# Side-chain swaps in a minibinder against a LytR/AlgR family response regulator

The surface this binder covers is made mostly of β-strands, with aromatic and aliphatic side chains across the middle and loops and a helix at the rim. It belongs to a LytR/AlgR family response regulator transcription factor from Spirosoma, and the sequence may represent just one domain of that protein.

Target sequence: MQNVFSSSKGKQVRIDPQRVLYMTGDANYCYLHLLDGSVLLMARTLKWYSQRWPHFLRVHKQVLVNPTYARKFTLAPSLRLPSYLIMSNQARVPISRRRLSLVRHQLNDLPYTVVRREELEVAELVG

The 63-residue starting binder: MDDEPEVAVRMTEEELRRILRKVKNGEPFTEKEKKLFEEIMKFAGSEGSLRSFYKLLSIFERQ

Predicted starting complex, target first:
């Protein structure tokens, strides 16, 4: 069920940033992933939201997170594989390899697990 | 204008992920899913819509 229509004259909605777990985006739009399991497609970029909500952290080119809901890291065993941030709702968001050290510092070195390479390769084959 | 942005499409996390999976796997949509997908594509921009959608897929389906 949608509470807004999809016309170009749609209803404007003020979004409380404390309701947003993380945002994913592309060139001209982004998705707001809310605490209640809703996702809102917005005609604004991640950059626009980053400037408006400066407390959100960029963890990936296409992902901003609300640090309030960050819980733990899943660290890749090699540089070829991505590491992830686990959010309070169990969402896994990727962390750019070049940002990993900074993100870990910014989030006060949240607890982490490391995925063994051999286990990851077996899981990918079975999956 | 610099007014508050409009919400173009509202969906659930589950609906979005199901549509993304079906696009990846070439599975057919239900009528509700087809309508939602069309609304996303219409608003997300015409020329880059599929490319943008595949980028979103990569965020959720890293292997």
């Amino acid at each position: 069920m949608q509470n807004v229509f999809s016309s170009s004259k749609g209803k404007q909605v003020r979004i409380d940033p404390q309701r947003v777990l993380y945002m994913t985006g592309d060139a001209n739009y982004c998705y707001l992933h809310l605490l209640d399991g809703s996702v809102l497609l917005m005609a604004r970029t991640l950059k626009w939201y980053s400037q408006r909500w400066p407390h959100f952290l960029r963890v990936h080119k296409q992902v901003l997170v609300n640090p309030t809901y960050a819980r733990k890291f899943t660290l890749a065993p090699s540089l070829r594989l991505p590491s992830y941030l686990i959010m309070s709702n169990q969402a896994r968001v990727p962390i750019s390899r070049r940002r990993l050290s900074l993100v870990r510092h910014q989030l006060n070195d949240l607890p982490y697990t490391v995925v063994r390479r051999e286990e990851l390769e077996v899981a990918e084959l079975v999956g | 204008m610099d007014d508050e942005p409009e919400v173009a499409v509202r969906m659930t996390e589950e609906e979005l992920r199901r549509i993304l999976r079906k696009v990846k796997n070439g599975e057919p949509f239900t009528e509700k899913e087809k309508k939602l997908f069309e609304e996303i594509m219409k608003f997300a921009g015409s020329e880059g819509s599929l490319r943008s959608f595949y980028k979103l897929l990569s965020i959720f389906e890293r292997q």

The binder has an N-terminal loop, a short strand and three helices. Each candidate makes one or more swaps in the best design so far and is compared with it. All the structures and binding effects here are computed, and however believable they look, none has been measured.

## Val9Lys

Val9Lys is predicted to bind far worse than the starting design. Val9, in the binder's strand, makes a backbone hydrogen bond with target Leu41 and packs against it. With lysine there is no reliable pose to inspect, but a charge probably suits this hydrophobic strand pairing poorly. Valine stays.

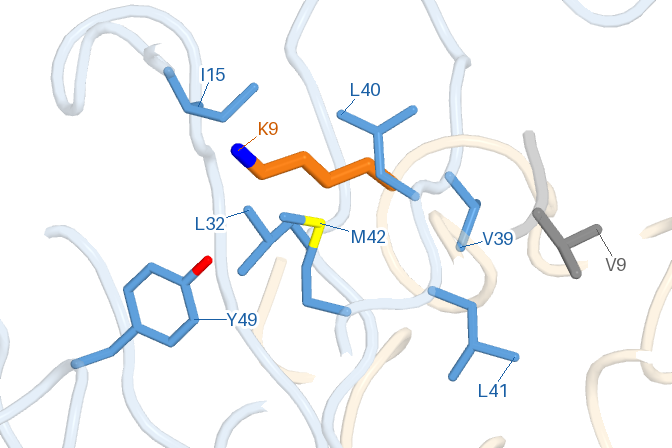
Val9Lys laid onto the earlier pose near target Leu40, Leu41 and Met42, with the old side chain gray, the new one orange and target residues blue. Each close-up shows one of several predicted models, with close polar atoms joined by dashes; the text follows the consensus of the predictions, so the two can differ.

## Phe43Ile + Phe53Met

With Phe43Ile + Phe53Met, the design is predicted to bind better. In helix 2, Ile43 keeps the phenylalanine's contacts with target Leu41 and Ala43 and adds Tyr29. In helix 3, Phe53 only grazes target Tyr29 and Tyr31, whereas Met53 lies against both and against Thr24, Gly25 and Asp26. The pose shifts, and binder Ser49 replaces Ser52 as the hydrogen-bond partner of target Asp26.

Slimmer side chains may let the helices settle onto the sheet, though neither swap can be credited alone. Both carry forward.

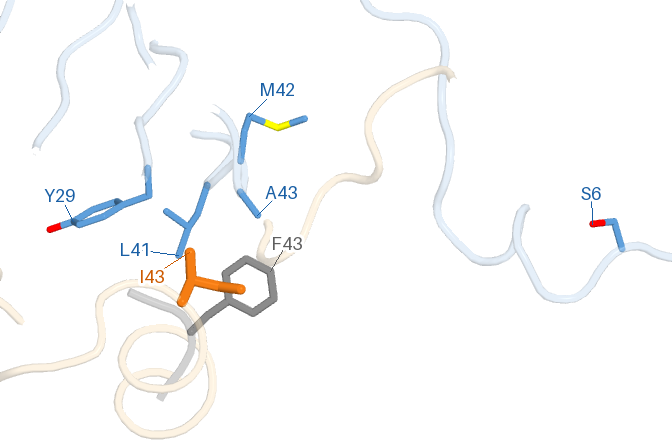
Phe43Ile beside target Tyr29, Leu41, Met42 and Ala43.

## Met11Ile + Ile40Leu

The candidate Met11Ile + Ile40Leu is predicted to bind worse. Met11, in the strand, packs against target Tyr31 and Val39. The shorter, branched isoleucine keeps only the backbone hydrogen bond to Val39. In helix 2, Leu40 touches target Leu41 just as isoleucine does. That points toward position 11, without isolating it, and both swaps are dropped.

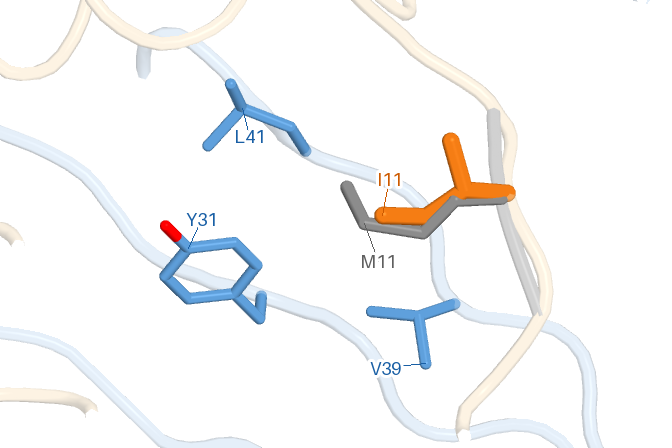
Met11Ile with target Tyr31, Val39 and Leu41.

## Ala44Phe

Ala44Phe is predicted to bind far worse. Ala44, in helix 2, rests against target Tyr29. Phenylalanine keeps that contact and adds a backbone hydrogen bond to Tyr29 and packing with Leu41. However, the pose shifts, and the binder's strand loses packing between Val9 and target Leu41 and between Met11 and target Val39. The ring seems to gain local contacts by displacing its neighbors, so alanine stays.

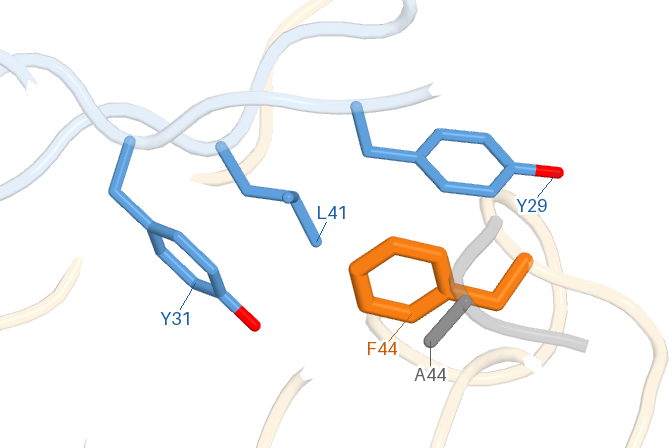
Ala44Phe next to target Tyr29, Tyr31 and Leu41.

## Leu16Val

Shortening a helix 1 side chain with Leu16Val gives a design predicted to bind far worse. Leucine reaches target Tyr31 and Val39, while valine reaches only Val39. The pose moves, and binder Glu13 loses its hold on target His33. Losing Tyr31 is a plausible cause, and valine is also less comfortable in a helix. Leucine is kept.

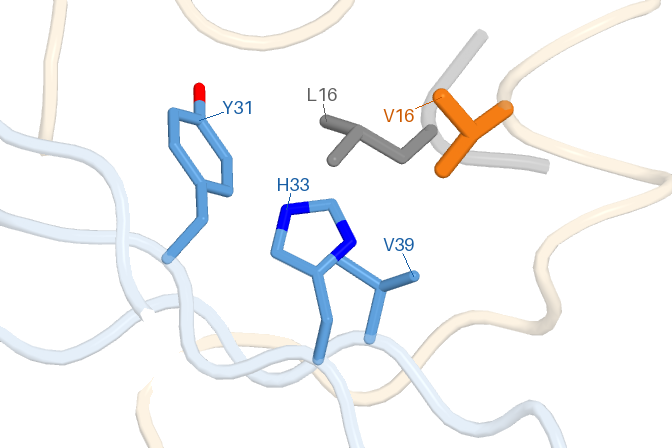
Leu16Val near target Tyr31, His33 and Val39.

## Ile40Gln

Ile40Gln is predicted to bind about as well as the best design so far. Glutamine preserves the packing from helix 2 onto target Leu41, and it also touches and hydrogen-bonds to Tyr31. Binder Met11 meanwhile loses its packing with target Val39. The new bond may only repay the cost of taking an amide out of water. Isoleucine remains.

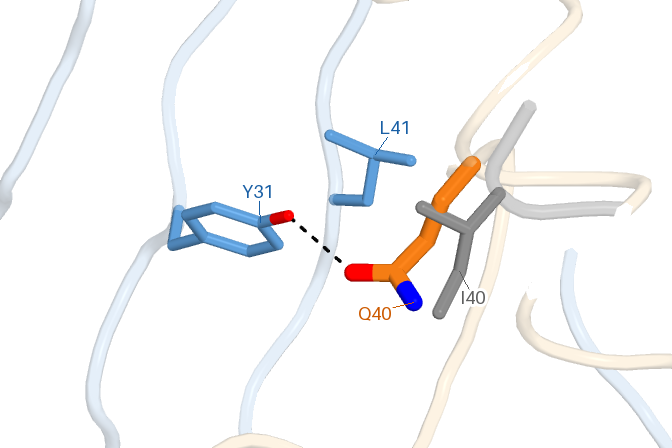
Ile40Gln beside target Tyr31 and Leu41.

## Val7Trp + Ile43Glu

Together, Val7Trp + Ile43Glu are predicted to bind far worse. In the N-terminal loop, tryptophan covers the same target residues as valine, Leu40 and Met42. Glu43 has no stable contact, where isoleucine meets target Tyr29, Leu41 and Ala43. A carboxylate facing that largely nonpolar patch is the likelier culprit, although the tryptophan's bulk could contribute. Neither is kept.

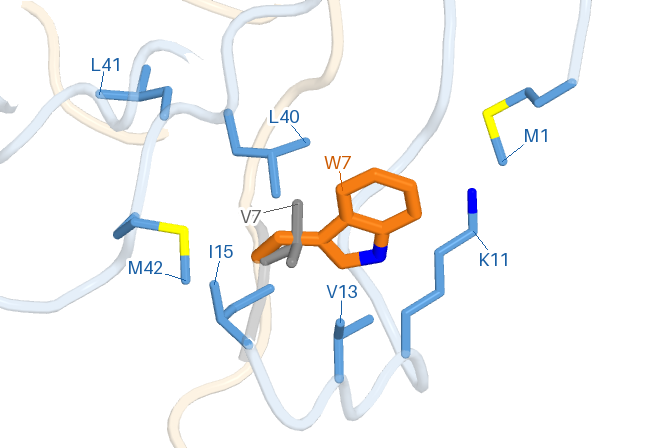
Val7Trp near target Val13, Ile15, Leu40 and Met42.

## Val7Met

Val7Met leaves predicted binding about the same. Methionine gives up valine's contacts with target Leu40 and Met42 and lies along the loop at Gly10, Lys11 and Gln12, while binder Ala8 picks up target Val13. This part of the binder appears able to trade one resting place for another. Valine stays.

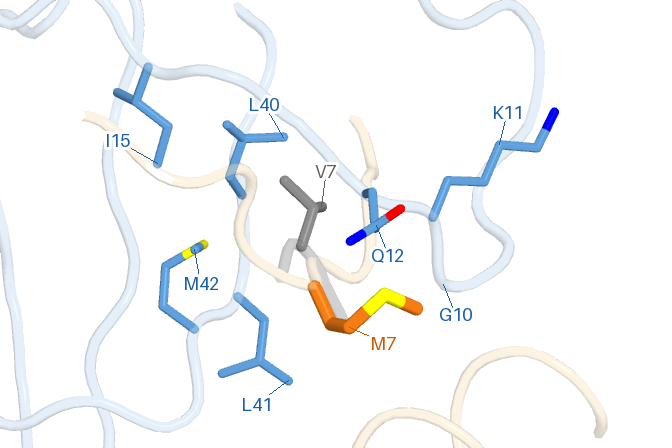
Val7Met among target Gly10, Lys11, Gln12, Leu40 and Met42.

## Leu16Arg + Ile43Val

The pair Leu16Arg + Ile43Val is predicted to bind far worse. Arg16 touches target His33 and Val39 but misses leucine's partner Tyr31. Val43 retains target Leu41 and lets go of Tyr29 and Ala43. In the shifted pose, binder Ser49 also loses its hydrogen bonds to target Asp26 and Tyr29. Each swap gives up contact with a tyrosine, so either could be responsible, and both are discarded.

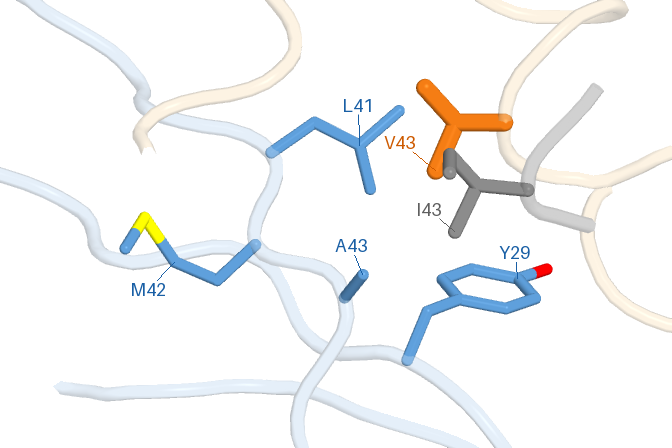
Ile43Val with target Tyr29, Leu41, Met42 and Ala43.

## Pro5Lys

Pro5Lys is predicted to bind much as before. Proline, in the N-terminal loop, sits against target Met42 and Trp48, whereas lysine only brushes Arg44. Since that packing goes at no evident cost, it probably contributes little. Proline is retained.

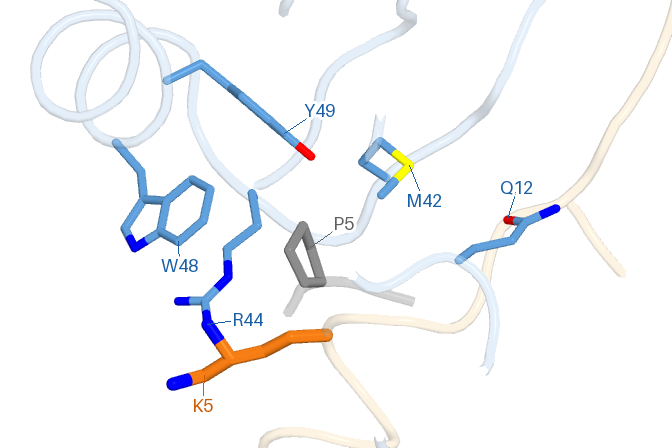
Pro5Lys near target Met42, Arg44 and Trp48.

## Met11Tyr

With Met11Tyr, the binder is predicted to bind far worse. The backbone hydrogen bond to target Val39 survives, but the ring packs against Leu41 in place of Tyr31 and Val39. Binder Glu13 also loses packing with target His33. Like isoleucine earlier, tyrosine misses Tyr31, which suggests that methionine's flexible, unbranched shape is what fits here. Methionine stays.

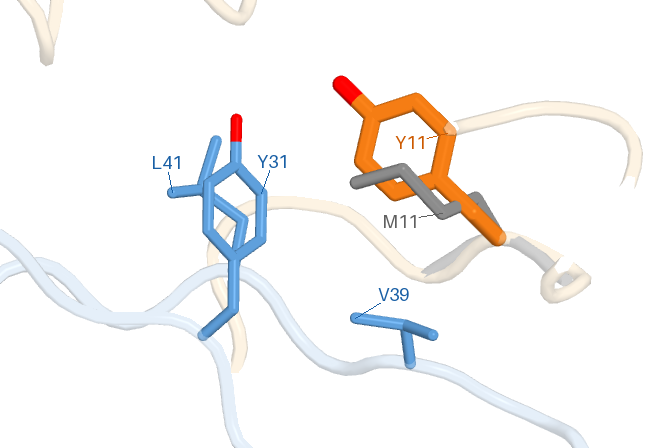
Met11Tyr beside target Tyr31, Val39 and Leu41.

## Pro5Arg + Glu6Leu

Predicted binding is essentially unchanged by Pro5Arg + Glu6Leu. Arg5 leaves proline's partners, target Met42 and Trp48, and just grazes Ser6. Leu6 exchanges glutamate's packing with target Gln12 for a backbone hydrogen bond to Ser6. The loop again seems to rearrange at little cost, and neither swap is adopted.

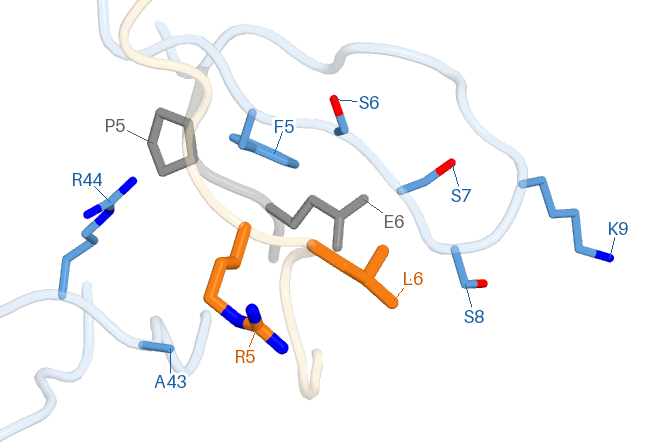
Pro5Arg + Glu6Leu near target Phe5, Ser6, Ser7 and Arg44.

## Phe60Met

Phe60Met is predicted to bind better. Near the end of helix 3, Phe60 packs against target Tyr22, Thr24, Val63, Val93 and Pro94. Methionine keeps all but Val63, and adds both packing and a backbone hydrogen bond with Arg92. Nearby, binder Ile59 gains a backbone hydrogen bond to target Arg92, and binder Leu56 reaches target Pro94. Binder Leu16 loses target Val39.

A narrower, flexible side chain probably lets the helix end approach the target's strand while keeping the patch covered. Met60 joins Ile43 and Met53 in the best design so far.

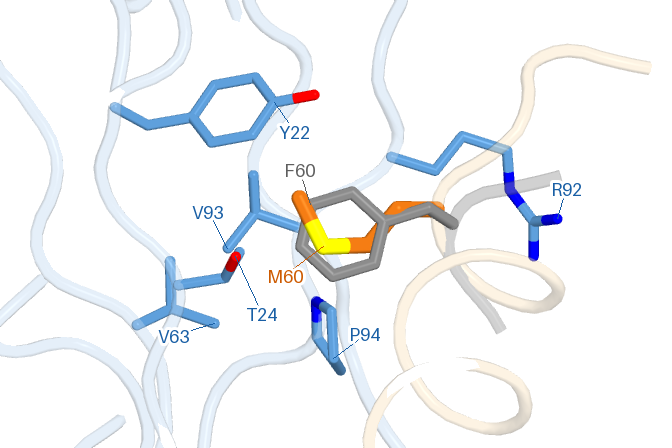
Phe60Met among target Tyr22, Thr24, Val63, Arg92, Val93 and Pro94.

## Glu13Arg

Despite reversing a charge in helix 1, Glu13Arg is predicted to bind about equally well. Arginine loses glutamate's hydrogen bond and packing with target His33, but keeps the backbone hydrogen bond to Gly37 and the packing with Val39. The His33 interaction therefore looks dispensable. Glutamate stays.

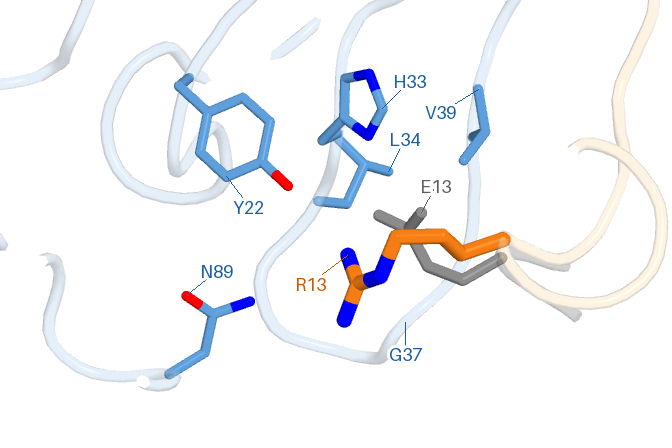
Glu13Arg near target His33, Gly37 and Val39.

## Leu16Gly + Ile43Leu

Leu16Gly + Ile43Leu is predicted to bind far worse. Glycine removes the side chain that touches target Tyr31 and may loosen helix 1. Leu43 keeps target Leu41 and Ala43 but trades Tyr29 for Met42. The pose shifts, and the N-terminal loop rearranges its contacts. As with Leu16Arg + Ile43Val, both positions lose their tyrosine, and the effects cannot be separated. Neither swap carries forward.

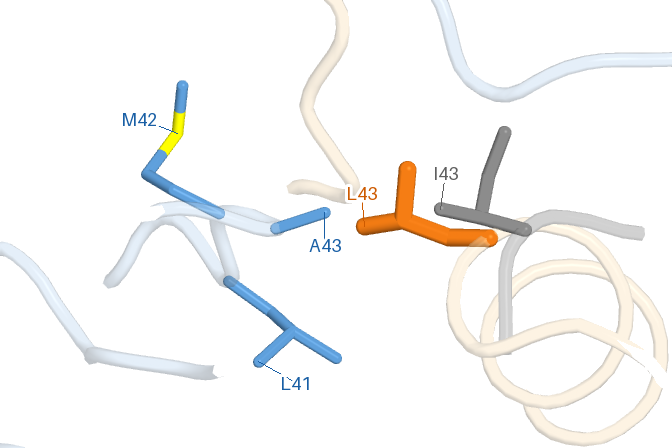
Ile43Leu, with the old binder laid onto the new pose, beside target Leu41, Met42 and Ala43.

## Leu16Gln

For Leu16Gln, predicted binding holds about level. Glutamine packs against target Tyr31 as leucine does. Binder Arg10 gains a hydrogen bond to target Ser38, and binder Glu13 loses target His33. Valine, arginine and glycine all miss Tyr31 from this position, so reaching the ring may matter more than being strictly hydrophobic. Leucine remains.

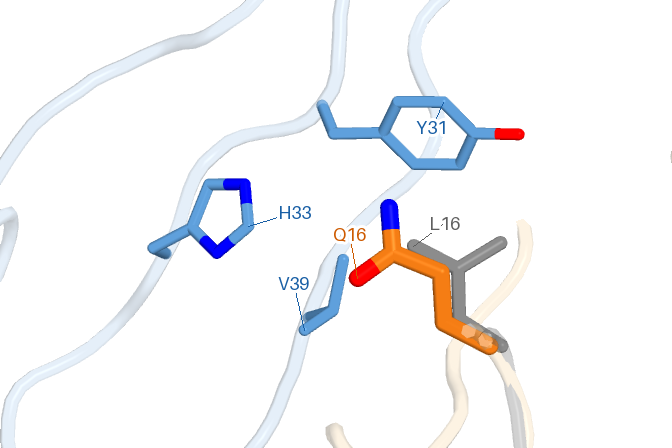
Leu16Gln with target Tyr31, His33 and Val39.

## Arg62Ala

The swap Arg62Ala is predicted to bind worse. Neither residue makes a lasting target contact from this spot in the C-terminal loop. Elsewhere, binder Ala8 loses packing with target Leu41, binder Glu13 moves from target His33 to Asn89, and binder Leu56 gains target Tyr31. These scattered changes offer no clear explanation. Arginine is kept.

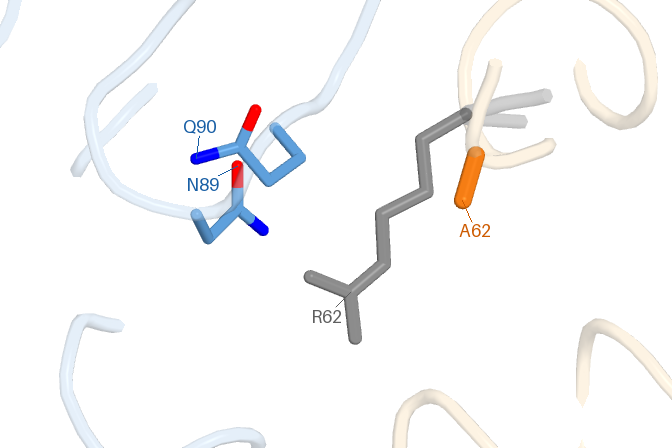
Arg62Ala near target Asn89 and Gln90.

## Met11Lys + Gln63Phe

The combination Met11Lys + Gln63Phe is predicted to bind far worse. It yields no trustworthy pose, so new contacts cannot be read. Beforehand, Met11 lies on target Tyr31 and Val39, and the terminal Gln63 lies against target Arg92. A charge at the already sensitive position 11 is a reasonable suspect, but Phe63 may share the blame. Both are dropped.

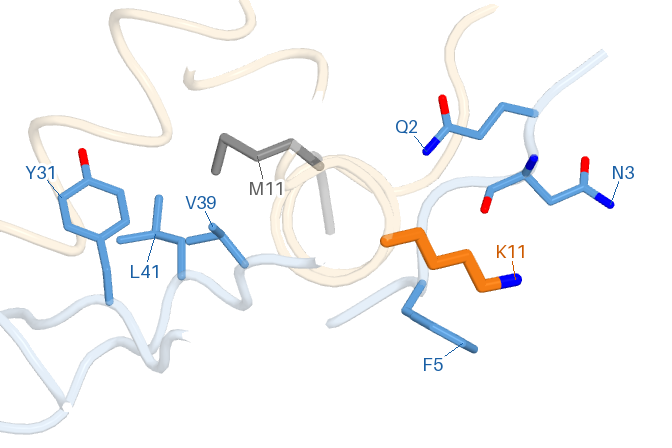
Met11Lys laid onto the earlier pose near target Tyr31, Val39 and Leu41.

## Asp3Ser + Glu6Met

Asp3Ser + Glu6Met is predicted to bind no better and no worse. Asp3 only skims target Gln12, Trp48 and Arg52, and serine still skims the latter two. Position 6 moves its contact from target Gly10 to Lys11. These acidic loop residues seem to add little, and the swaps are not adopted.

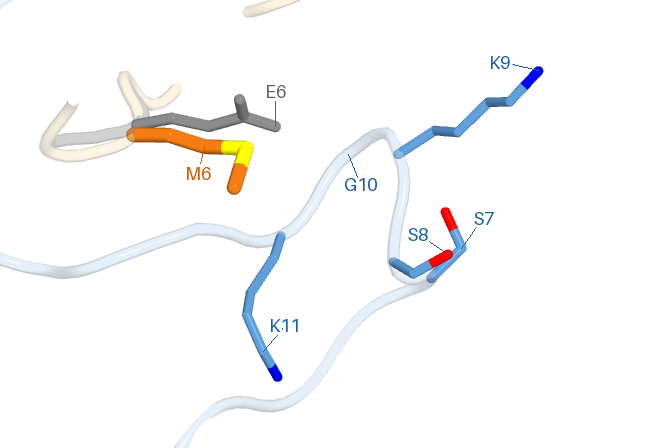
Glu6Met beside target Lys9, Gly10 and Lys11.

## The final design

The best design overall carries Phe43Ile + Phe53Met + Phe60Met. It is predicted to bind far better than the starting design, and its interface is modelled with confidence.

Final sequence: MDDEPEVAVRMTEEELRRILRKVKNGEPFTEKEKKLFEEIMKIAGSEGSLRSMYKLLSIMERQ

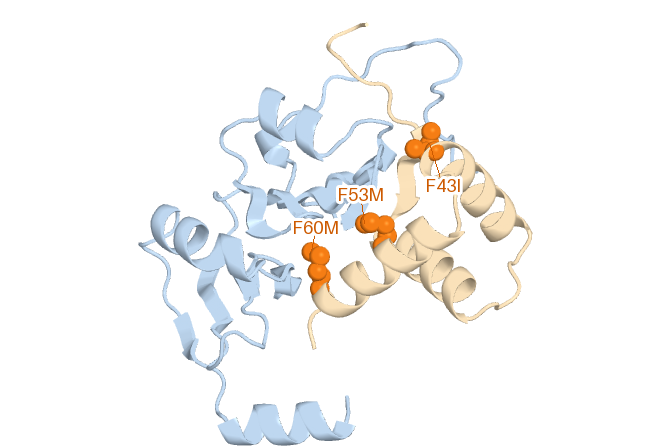
The whole final complex, with the target pale blue, the binder pale orange and the side chains that differ from the start shown as orange spheres.

## What this target wants from a binder

The predictions favor a binder strand paired with the target's Val39 to Leu41 edge, backed by nonpolar side chains. That means valine at binder position 9, against target Leu41, and methionine at 11, reaching target Tyr31. Binder position 16 should also reach Tyr31, which leucine and glutamine both do.

In helix 2, the favored residues are a small one at 44 and isoleucine at 43, both against target Tyr29, although 43 is never changed alone. In helix 3, flexible methionines are favored at 53, over target Thr24 to Asp26, and at 60, over target Tyr22 and Arg92 to Pro94. The evidence is cleaner for 60, because that swap is made by itself. Binder positions 3, 5, 6, 7, 13 and 40 each tolerate at least one alternative, with no predicted gain.

The predictions argue against lysine at binder position 9, large rings at 11 or 44, and shortening 16. Less certainly, they disfavor charges at 11, 16 and 43. They also favor keeping binder Arg62, for reasons the contacts do not reveal.